Target, a DUF3347 domain-containing protein from Marivirga: MRIQILTVAVCLTSILFSSCNTQSSEQKSETAVDSEVSVTDDGAQNLKAGTVSKEQLEGMLSAYFNIKNALVDTHAENAKSATNELIKHISDGMHSIQEVAKKIQERETIDQIREDFEVLSQDIYKLIKENPEVEKETVYKQYCPMALDNKGAFWLSNQEEIKNPYFGNKMLKCGKVQEKL

Starting design, a 67-residue minibinder: NEEIEEELYKIAQETAEKEMKEFEKEVEKNYPGLSEEEFKEVMDEFKFALAYFLMGLVERIMEIVNQ

Co-folded model of the target and the binder:
């Protein structure tokens, strides 16, 4: 069985190598967990009930979905441009989101941006969960178990249809809806 | 059937990890002259193909389970 599988794997790799586009070479499966700003809300004692306004949340989500869509299309520069839009909506007290957004802009490869996007997705998810009273469009938490070196990762979408930002066209439909926010 | 799907995800993740380690050993053994860039390309293409195959199996199994 493994001898036959090895022969098939060699043949498959030869077929798969017909594509010379190699931008996917940098795999950093280590998600940069720089979100040590766990005391953000505790450190900002003057924050109002509800840490984000409706308009602010709408702007952040719109920019976030543009980042997601750029990663679905494997467009690193568009992802960075959409991250600039996200930064316009961030409050000074949102240290984790600000830090990951700066990291995305400094990345050299799409794979590095996708690693940071998982951290960003966690931060945006937390923001939504902490502000349930703030009106917004329907958001879907979506998950692919094979994303980020098979560790699994989630993202957020305003569409129920699965378009995977960690794989793009290589595995566009990998995912399922885990939660409706 | 959600419990079954979660177990299949775990099996796919564990299988992928194991097969990637074994494939890496075979590539290093049989192709020691690859550049770092060439090695990464080979490993990435196998990783993608393996993940695609395993998720295809999970999806097909869940179709059968949900009949």
């Amino acid at each position: 069985m493994r001898i036959q599988i090895l022969t098939v794997a060699v043949c498959l790799t030869s077929i798969l190598f017909s594509s010379c586009n190699t931008q996917s070479s940098e795999q950093k499966s280590e998600t940069a967990v720089d979100s040590e700003v766990s005391v953000t809300d505790d450190g900002a004692q003057n924050l109002k009930a509800g840490t984000v306004s409706k308009e602010q949340l709408e702007g952040m989500l719109s920019a976030y979905f543009n980042i997601k869509n750029a990663l679905v299309d494997t467009h690193a520069e568009n992802a960075k441009s959409a991250t600039n839009e996200l930064i316009k909506h961030i409050s000074d007290g949102m240290h984790s989101i600000q830090e990951v957004a700066k990291k995305i802009q400094e990345r050299e490869t799409i794979d590095q941006i996708r690693e940071d996007f998982e951290v960003l997705s966690q931060d945006i998810y937390k923001l939504i969960k902490e502000n349930p009273e703030v009106e917004k469009e329907t958001v879907y938490k979506q998950y692919c178990p094979m994303a980020l070196d098979n560790k699994g990762a989630f993202w957020l979408s305003n569409q129920e249809e699965i378009k995977n930002p960690y794989f793009g066209n290589k595995m566009l439909k990998c995912g399922k809806v885990q939660e409706k926010l | 059937n959600e419990e079954i799907e979660e177990e299949l995800y775990k099996i796919a993740q564990e299988t992928a990890e194991k097969e990637m380690k074994e494939f890496e050993k075979e590539v290093e053994k049989n192709y020691p002259g690859l550049s770092e860039e060439e090695f990464k390309e080979v490993m990435d293409e196998f990783k993608f193909a393996l993940a695609y195959f395993l998720m295809g199996l999970v999806e097909r199994i869940m179709e059968i389970v949900n009949q």

The site is mostly loop, with exposed nonpolar side chains among polar ones. From the binder's first helix, Glu5 forms a salt bridge with target Lys176, Tyr9 lies against Tyr143, Pro145 and Lys176, Gln13 hydrogen-bonds to Tyr143 and the Pro145 backbone, and Ala16 meets Asn150. From its second helix, Lys47 pairs with target Asp149, Phe48 rests on Lys170, and Ala51, Tyr52 and Met55 gather around Met171, with Ala51 and Met55 also reaching Met146. All structures and outcomes here are computed, and none has been tested in the lab.

The first mutant, Glu24Lys/Ala51Gln/Tyr52Asn, ranks far worse than the starting design. It cannot be placed reliably on the target, so there are no new contacts to inspect. Binder Glu24 has no lasting contact to lose, while Ala51 and Tyr52 both cover target Met171. Putting polar amides at both positions may spoil that nonpolar patch, though the three replacements cannot be separated.

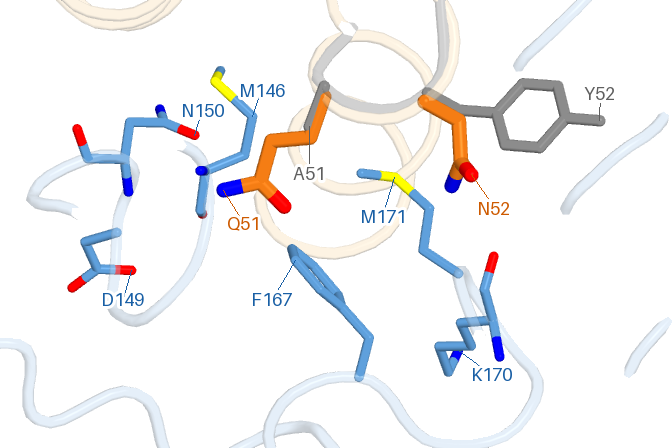
Ala51Gln and Tyr52Asn laid onto the earlier pose near target Met146 and Met171, with old side chains gray, new ones orange and target residues blue. The close-ups each come from a single predicted structure, whose polar contacts are dashed; some don't hold up in repeat predictions, and the text doesn't count them.

Tyr9Phe/Glu17Asp/Phe23Glu is predicted to bind better and becomes the best design so far. The binder moves somewhat, and Phe9 keeps the tyrosine's contacts with target Tyr143, Pro145 and Lys176, suggesting that the hydroxyl is dispensable. Asp17 gains a hydrogen bond to target Asn150, which the longer glutamate does not make. Position 23 stays clear of the target with either side chain. The new bond is a plausible contributor, but all three replacements go forward together.

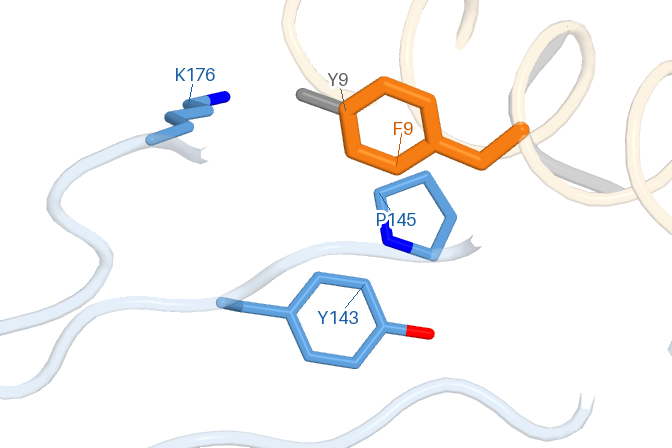
Tyr9Phe beside target Tyr143, Pro145 and Lys176, with the old binder laid onto the new pose.

With Ala51Met, the modelled interaction gets much weaker, and no dependable binding position emerges. The binder's alanine fits against target Met146 and Met171. Methionine matches their nonpolar character, but its length probably cannot be accommodated in this arrangement.

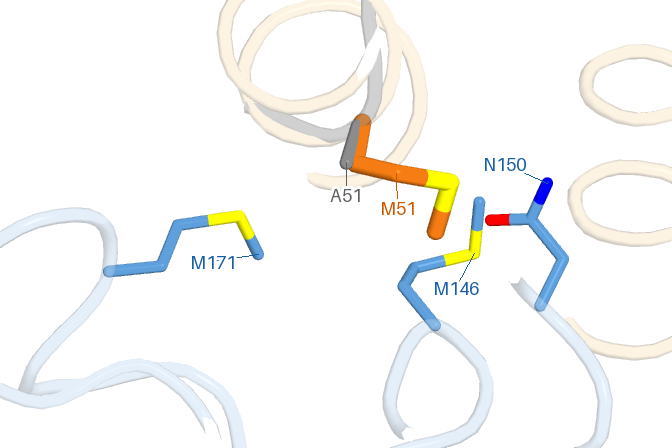
Ala51Met laid onto the earlier pose, with target Met146, Asn150 and Met171.

Phe48Leu is predicted to stabilize the complex and is carried forward. Leucine touches the same target residues as the ring it replaces, Phe167 and Lys170. As the binder resettles, its Tyr52 gains contact with Lys170 and a hydrogen bond to that residue's backbone. The smaller side chain seems to let the helix sit more comfortably against this loop while still providing nonpolar cover.

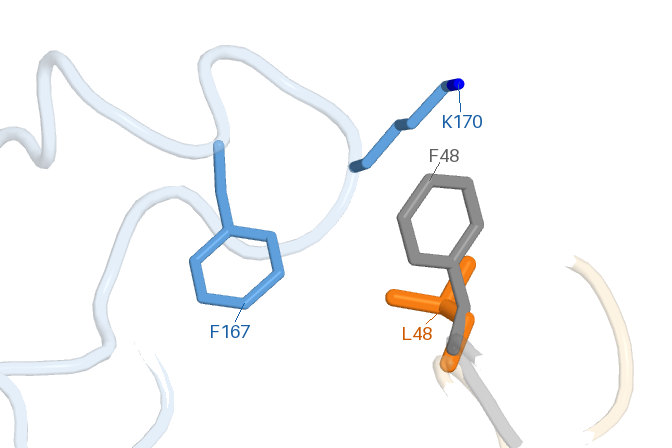
Phe48Leu next to target Phe167 and Lys170.

Glu23Phe/Tyr52Pro ranks far below the best design so far. Pro52 still touches target Met171, but the tyrosine's hydrogen bond and packing with Lys170 are gone. Proline also lacks the backbone NH that a helix needs, so it may distort the binder. Phe23 reaches target Leu12 in the altered pose, which does not make up for whatever is lost.

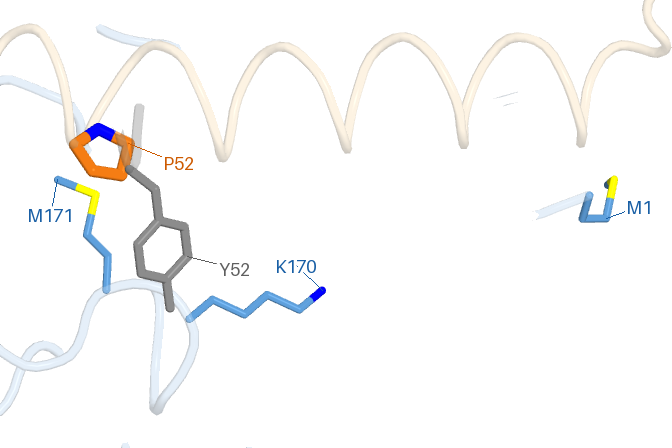
Tyr52Pro with target Met1, Lys170 and Met171.

Glu23Phe/Leu48Phe, which restores two starting residues, is predicted to bind worse. Phe48 keeps target Phe167 and Lys170 as neighbors, but binder Tyr52 loses both its packing and its hydrogen bond with Lys170. That mirrors the effect of Phe48Leu and supports the idea that size at 48 affects how the helix sits. The mutant falls behind even though Phe23 meets target Ala9 and binder Asp17 bonds to Asn150.

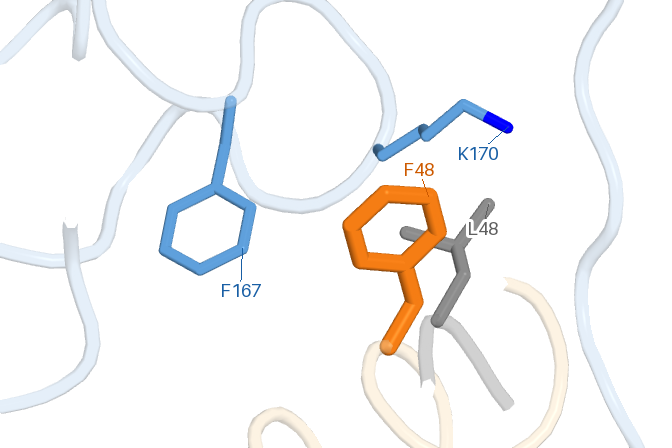
Leu48Phe beside target Phe167 and Lys170.

Ala16Met is predicted to destabilize the complex. The methionine keeps alanine's contact with target Asn150 and extends to Met146, while binder Gln13 gains a hydrogen bond to the Asn150 backbone. The added contacts do not explain the decline. The binder does move, so perhaps making room for the long side chain costs more than it returns.

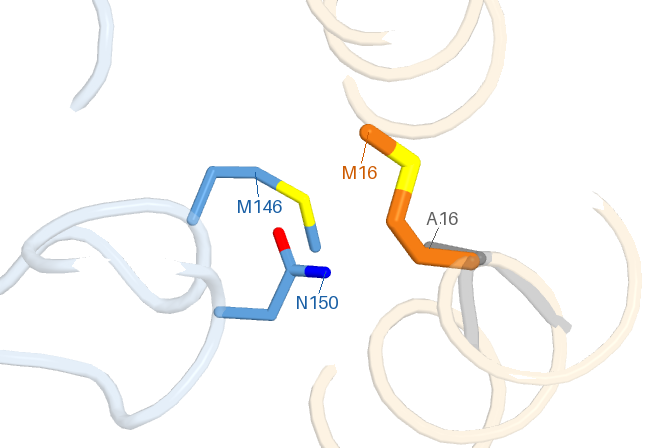
Ala16Met near target Met146 and Asn150, with the old binder laid onto the new pose.

Phe9Leu/Gln13Phe/Ala16Met ranks far worse, and its placement on the target becomes uncertain. In the best design so far, Gln13 hydrogen-bonds to target Tyr143 and to the backbone of Pro145 and Lys151. Phenylalanine's side chain can make none of those bonds, which is a likely cause. However, the mutant also removes the ring at 9 and includes Met16, already unfavorable alone.

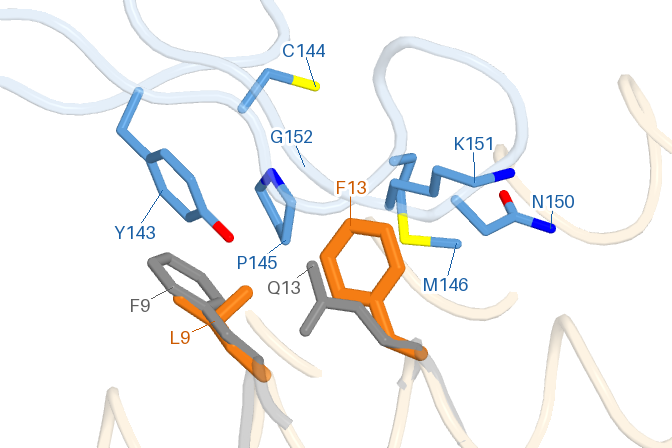
Gln13Phe and Phe9Leu laid onto the earlier pose, near target Tyr143, Pro145, Asn150 and Lys151.

Glu22Gln/Leu54Ile leaves the ranking about the same, and the best design so far stays in place. Binder Glu22 only grazes target Ser18, as Leu54 does Met146, and neither new residue holds a lasting contact. These are conservative replacements at the fringe of the interface, where little appears to be at stake.

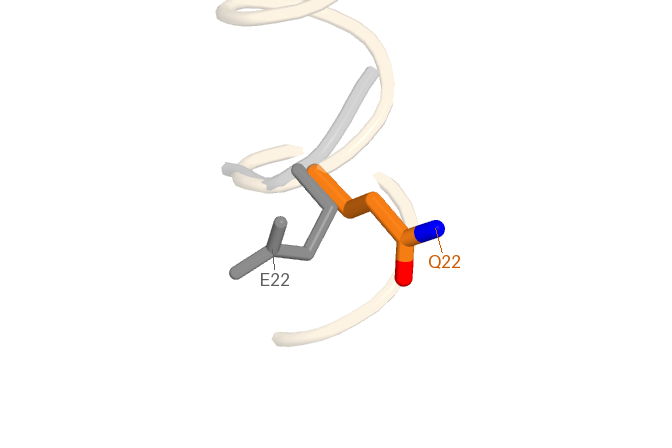
Glu22Gln with the old binder laid onto the new pose and no target residue near enough to draw.

Ala51Gln on its own is predicted to bind much worse, with no trustworthy arrangement of the two proteins. In this design, Ala51 rests against target Met146 and Met171. A longer side chain with a polar tip may find neither room nor hydrogen-bond partners while the binder is seated this way.

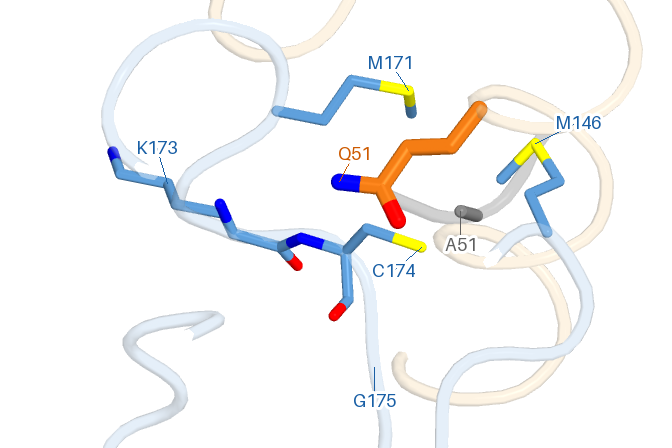
Ala51Gln with target Met146, Met171 and Cys174.

For Phe9Tyr/Glu23Phe/Phe46Tyr, the modelled interaction gets weaker. Tyr9 keeps the ring contacts with target Tyr143 and Pro145, so its hydroxyl adds nothing evident. With the binder repositioned, Phe23 lies against target Leu12, and Tyr46 brushes Leu12 and Leu16 where Phe46 brushes Cys11. These small differences do not single out a cause.

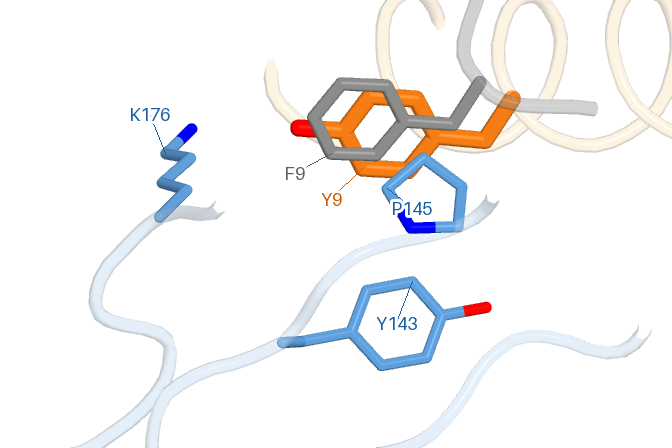
Phe9Tyr beside target Tyr143, Pro145 and Lys176.

Glu23Leu/Tyr31Glu/Glu45Gly also ranks worse. None of the new residues holds on to the target, and Gly45 gives up the glutamate's contact with target Thr7. Binder Leu48 picks up Met171, but Tyr52 again loses its packing and hydrogen bond with Lys170. Glycine tends to loosen a helix, which could explain effects beyond the replaced positions.

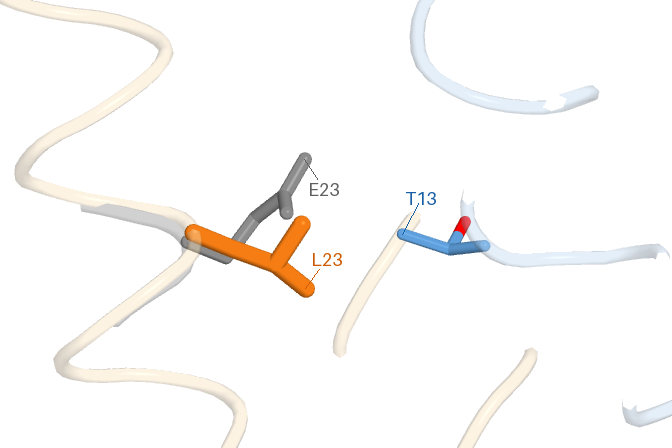
Glu23Leu near target Thr13, with the old binder laid onto the new pose.

Ala16Ile/Ala49Ile is predicted to destabilize the complex greatly. Ile16 adds target Met146 to its Asn150 contact, and Ile49 reaches Val8 and Leu12, which the alanine does not. Binder Gln13 and Asp17 gain hydrogen bonds to Asn150, but Gln13 loses its bond to Tyr143. As with Met16, extra bulk may be pushing the first helix out of its preferred position, although Ile49 could share the blame.

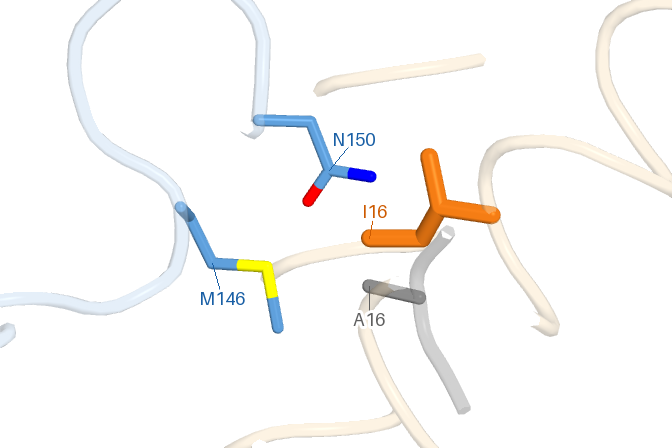
Ala16Ile with target Met146 and Asn150.

Phe9Val/Ala51Gly ranks far worse and yields no reliable model of the complex. Valine offers much less surface than a ring for covering target Tyr143 and Pro145. Glycine removes the methyl group that touches Met146 and Met171, and it favors a helix less than alanine does. Either loss could be responsible.

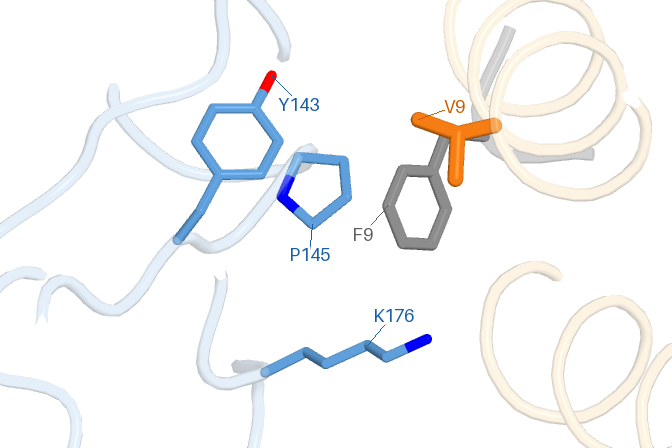
Phe9Val beside target Tyr143, Pro145 and Lys176.

Glu45Arg/Ala51Gln is predicted to bind better and becomes the best design so far. The binder adopts a different pose, in which Gln51 hydrogen-bonds to target Asn150 and the Met146 backbone. It lies against Met146 and Phe167, giving up alanine's contact with Met171. Arg45 loses the glutamate's contact with Thr7 and finds no lasting partner.

Since Ala51Gln alone ranks far worse in the same background, the benefit depends on Arg45. The charge reversal may favor a pose in which the glutamine's amide is satisfied, but the contacts do not show how, and Glu45Arg is not tried alone.

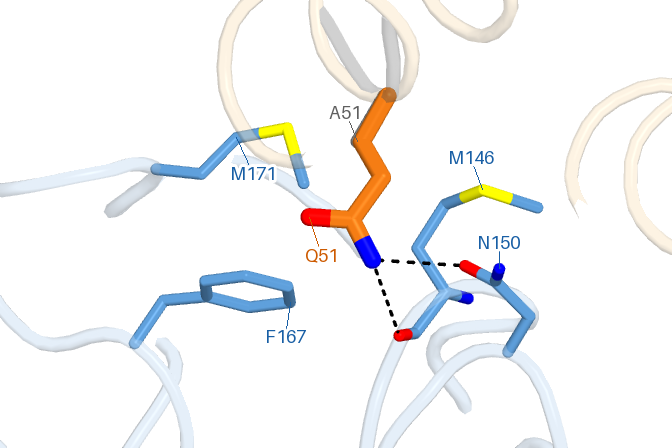
Ala51Gln among target Met146, Asn150, Phe167 and Met171, with the old binder laid onto the new pose.

Leu48Phe in this new background makes the modelled interaction far weaker, and the binder no longer has a well-defined position. Leu48 sits against target Phe167 and Lys170, and Gln51 now also leans on Phe167. A ring at 48, tolerated in earlier designs, may be too crowded here.

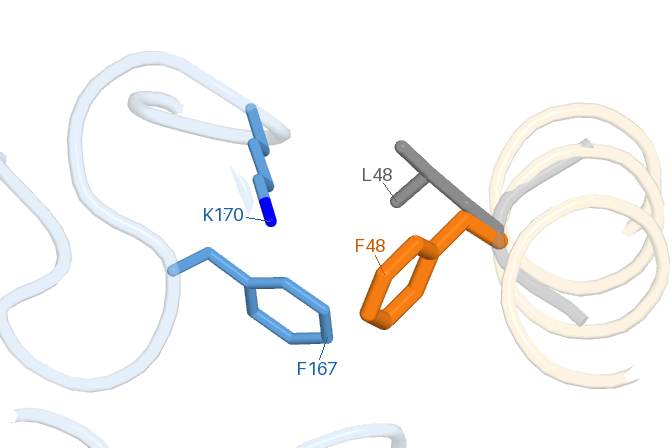
Leu48Phe laid onto the earlier pose, with target Phe167 and Lys170.

The best design overall carries Tyr9Phe/Glu17Asp/Phe23Glu/Glu45Arg/Phe48Leu/Ala51Gln. It ranks far better than the start, and its interface is predicted with confidence.

Final sequence: NEEIEEELFKIAQETADKEMKEEEKEVEKNYPGLSEEEFKEVMDRFKLALQYFLMGLVERIMEIVNQ

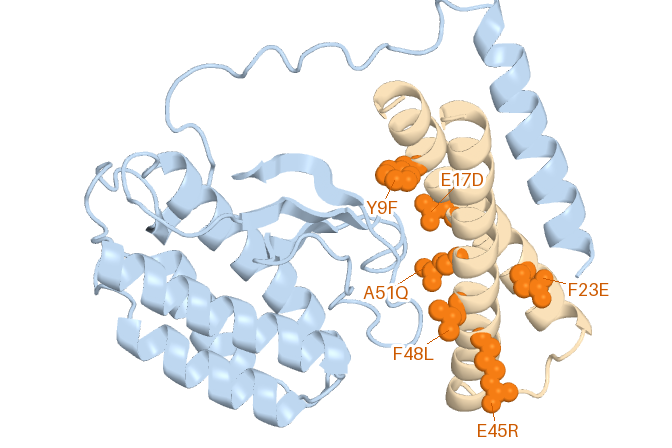
The whole final complex, with the target pale blue, the binder pale orange and side chains that differ from the start as orange spheres.

On the binder's first helix, the predictions favor an aromatic ring at 9 over target Tyr143 and Pro145, and glutamine at 13 to bond with Tyr143 and the backbone of Pro145, Asn150 and Lys151. Position 16 does best as alanine, with Asp17 beside it bonding to Asn150. The evidence for 9, 13 and 17 comes only from combined replacements.

On the second helix, they favor leucine at 48 against target Phe167 and Lys170, Tyr52 over Met171, and Met55 over Pro145 and Met146. Position 51 suits alanine in the earlier pose, or a hydrogen-bonding glutamine when Arg45 accompanies it. Salt bridges from Glu5 to target Lys176 and from Lys47 to Asp149 appear in both the starting and final designs, though neither is probed. Binder Leu8, Phe46, Phe53, Leu57 and Ile61 add nonpolar contact with the target's N-terminal segment.

The predictions argue against bulk at 16, a ring at 48, methionine at 51 in the earlier pose, and glutamine there without Arg45. Mutants that put proline or glycine into the second helix, or a hydrophobic residue back at 23, also rank worse, though always alongside other replacements. Around the target's Met146 and Asn150, a close fit with satisfied polar groups appears to matter more than added hydrophobic surface.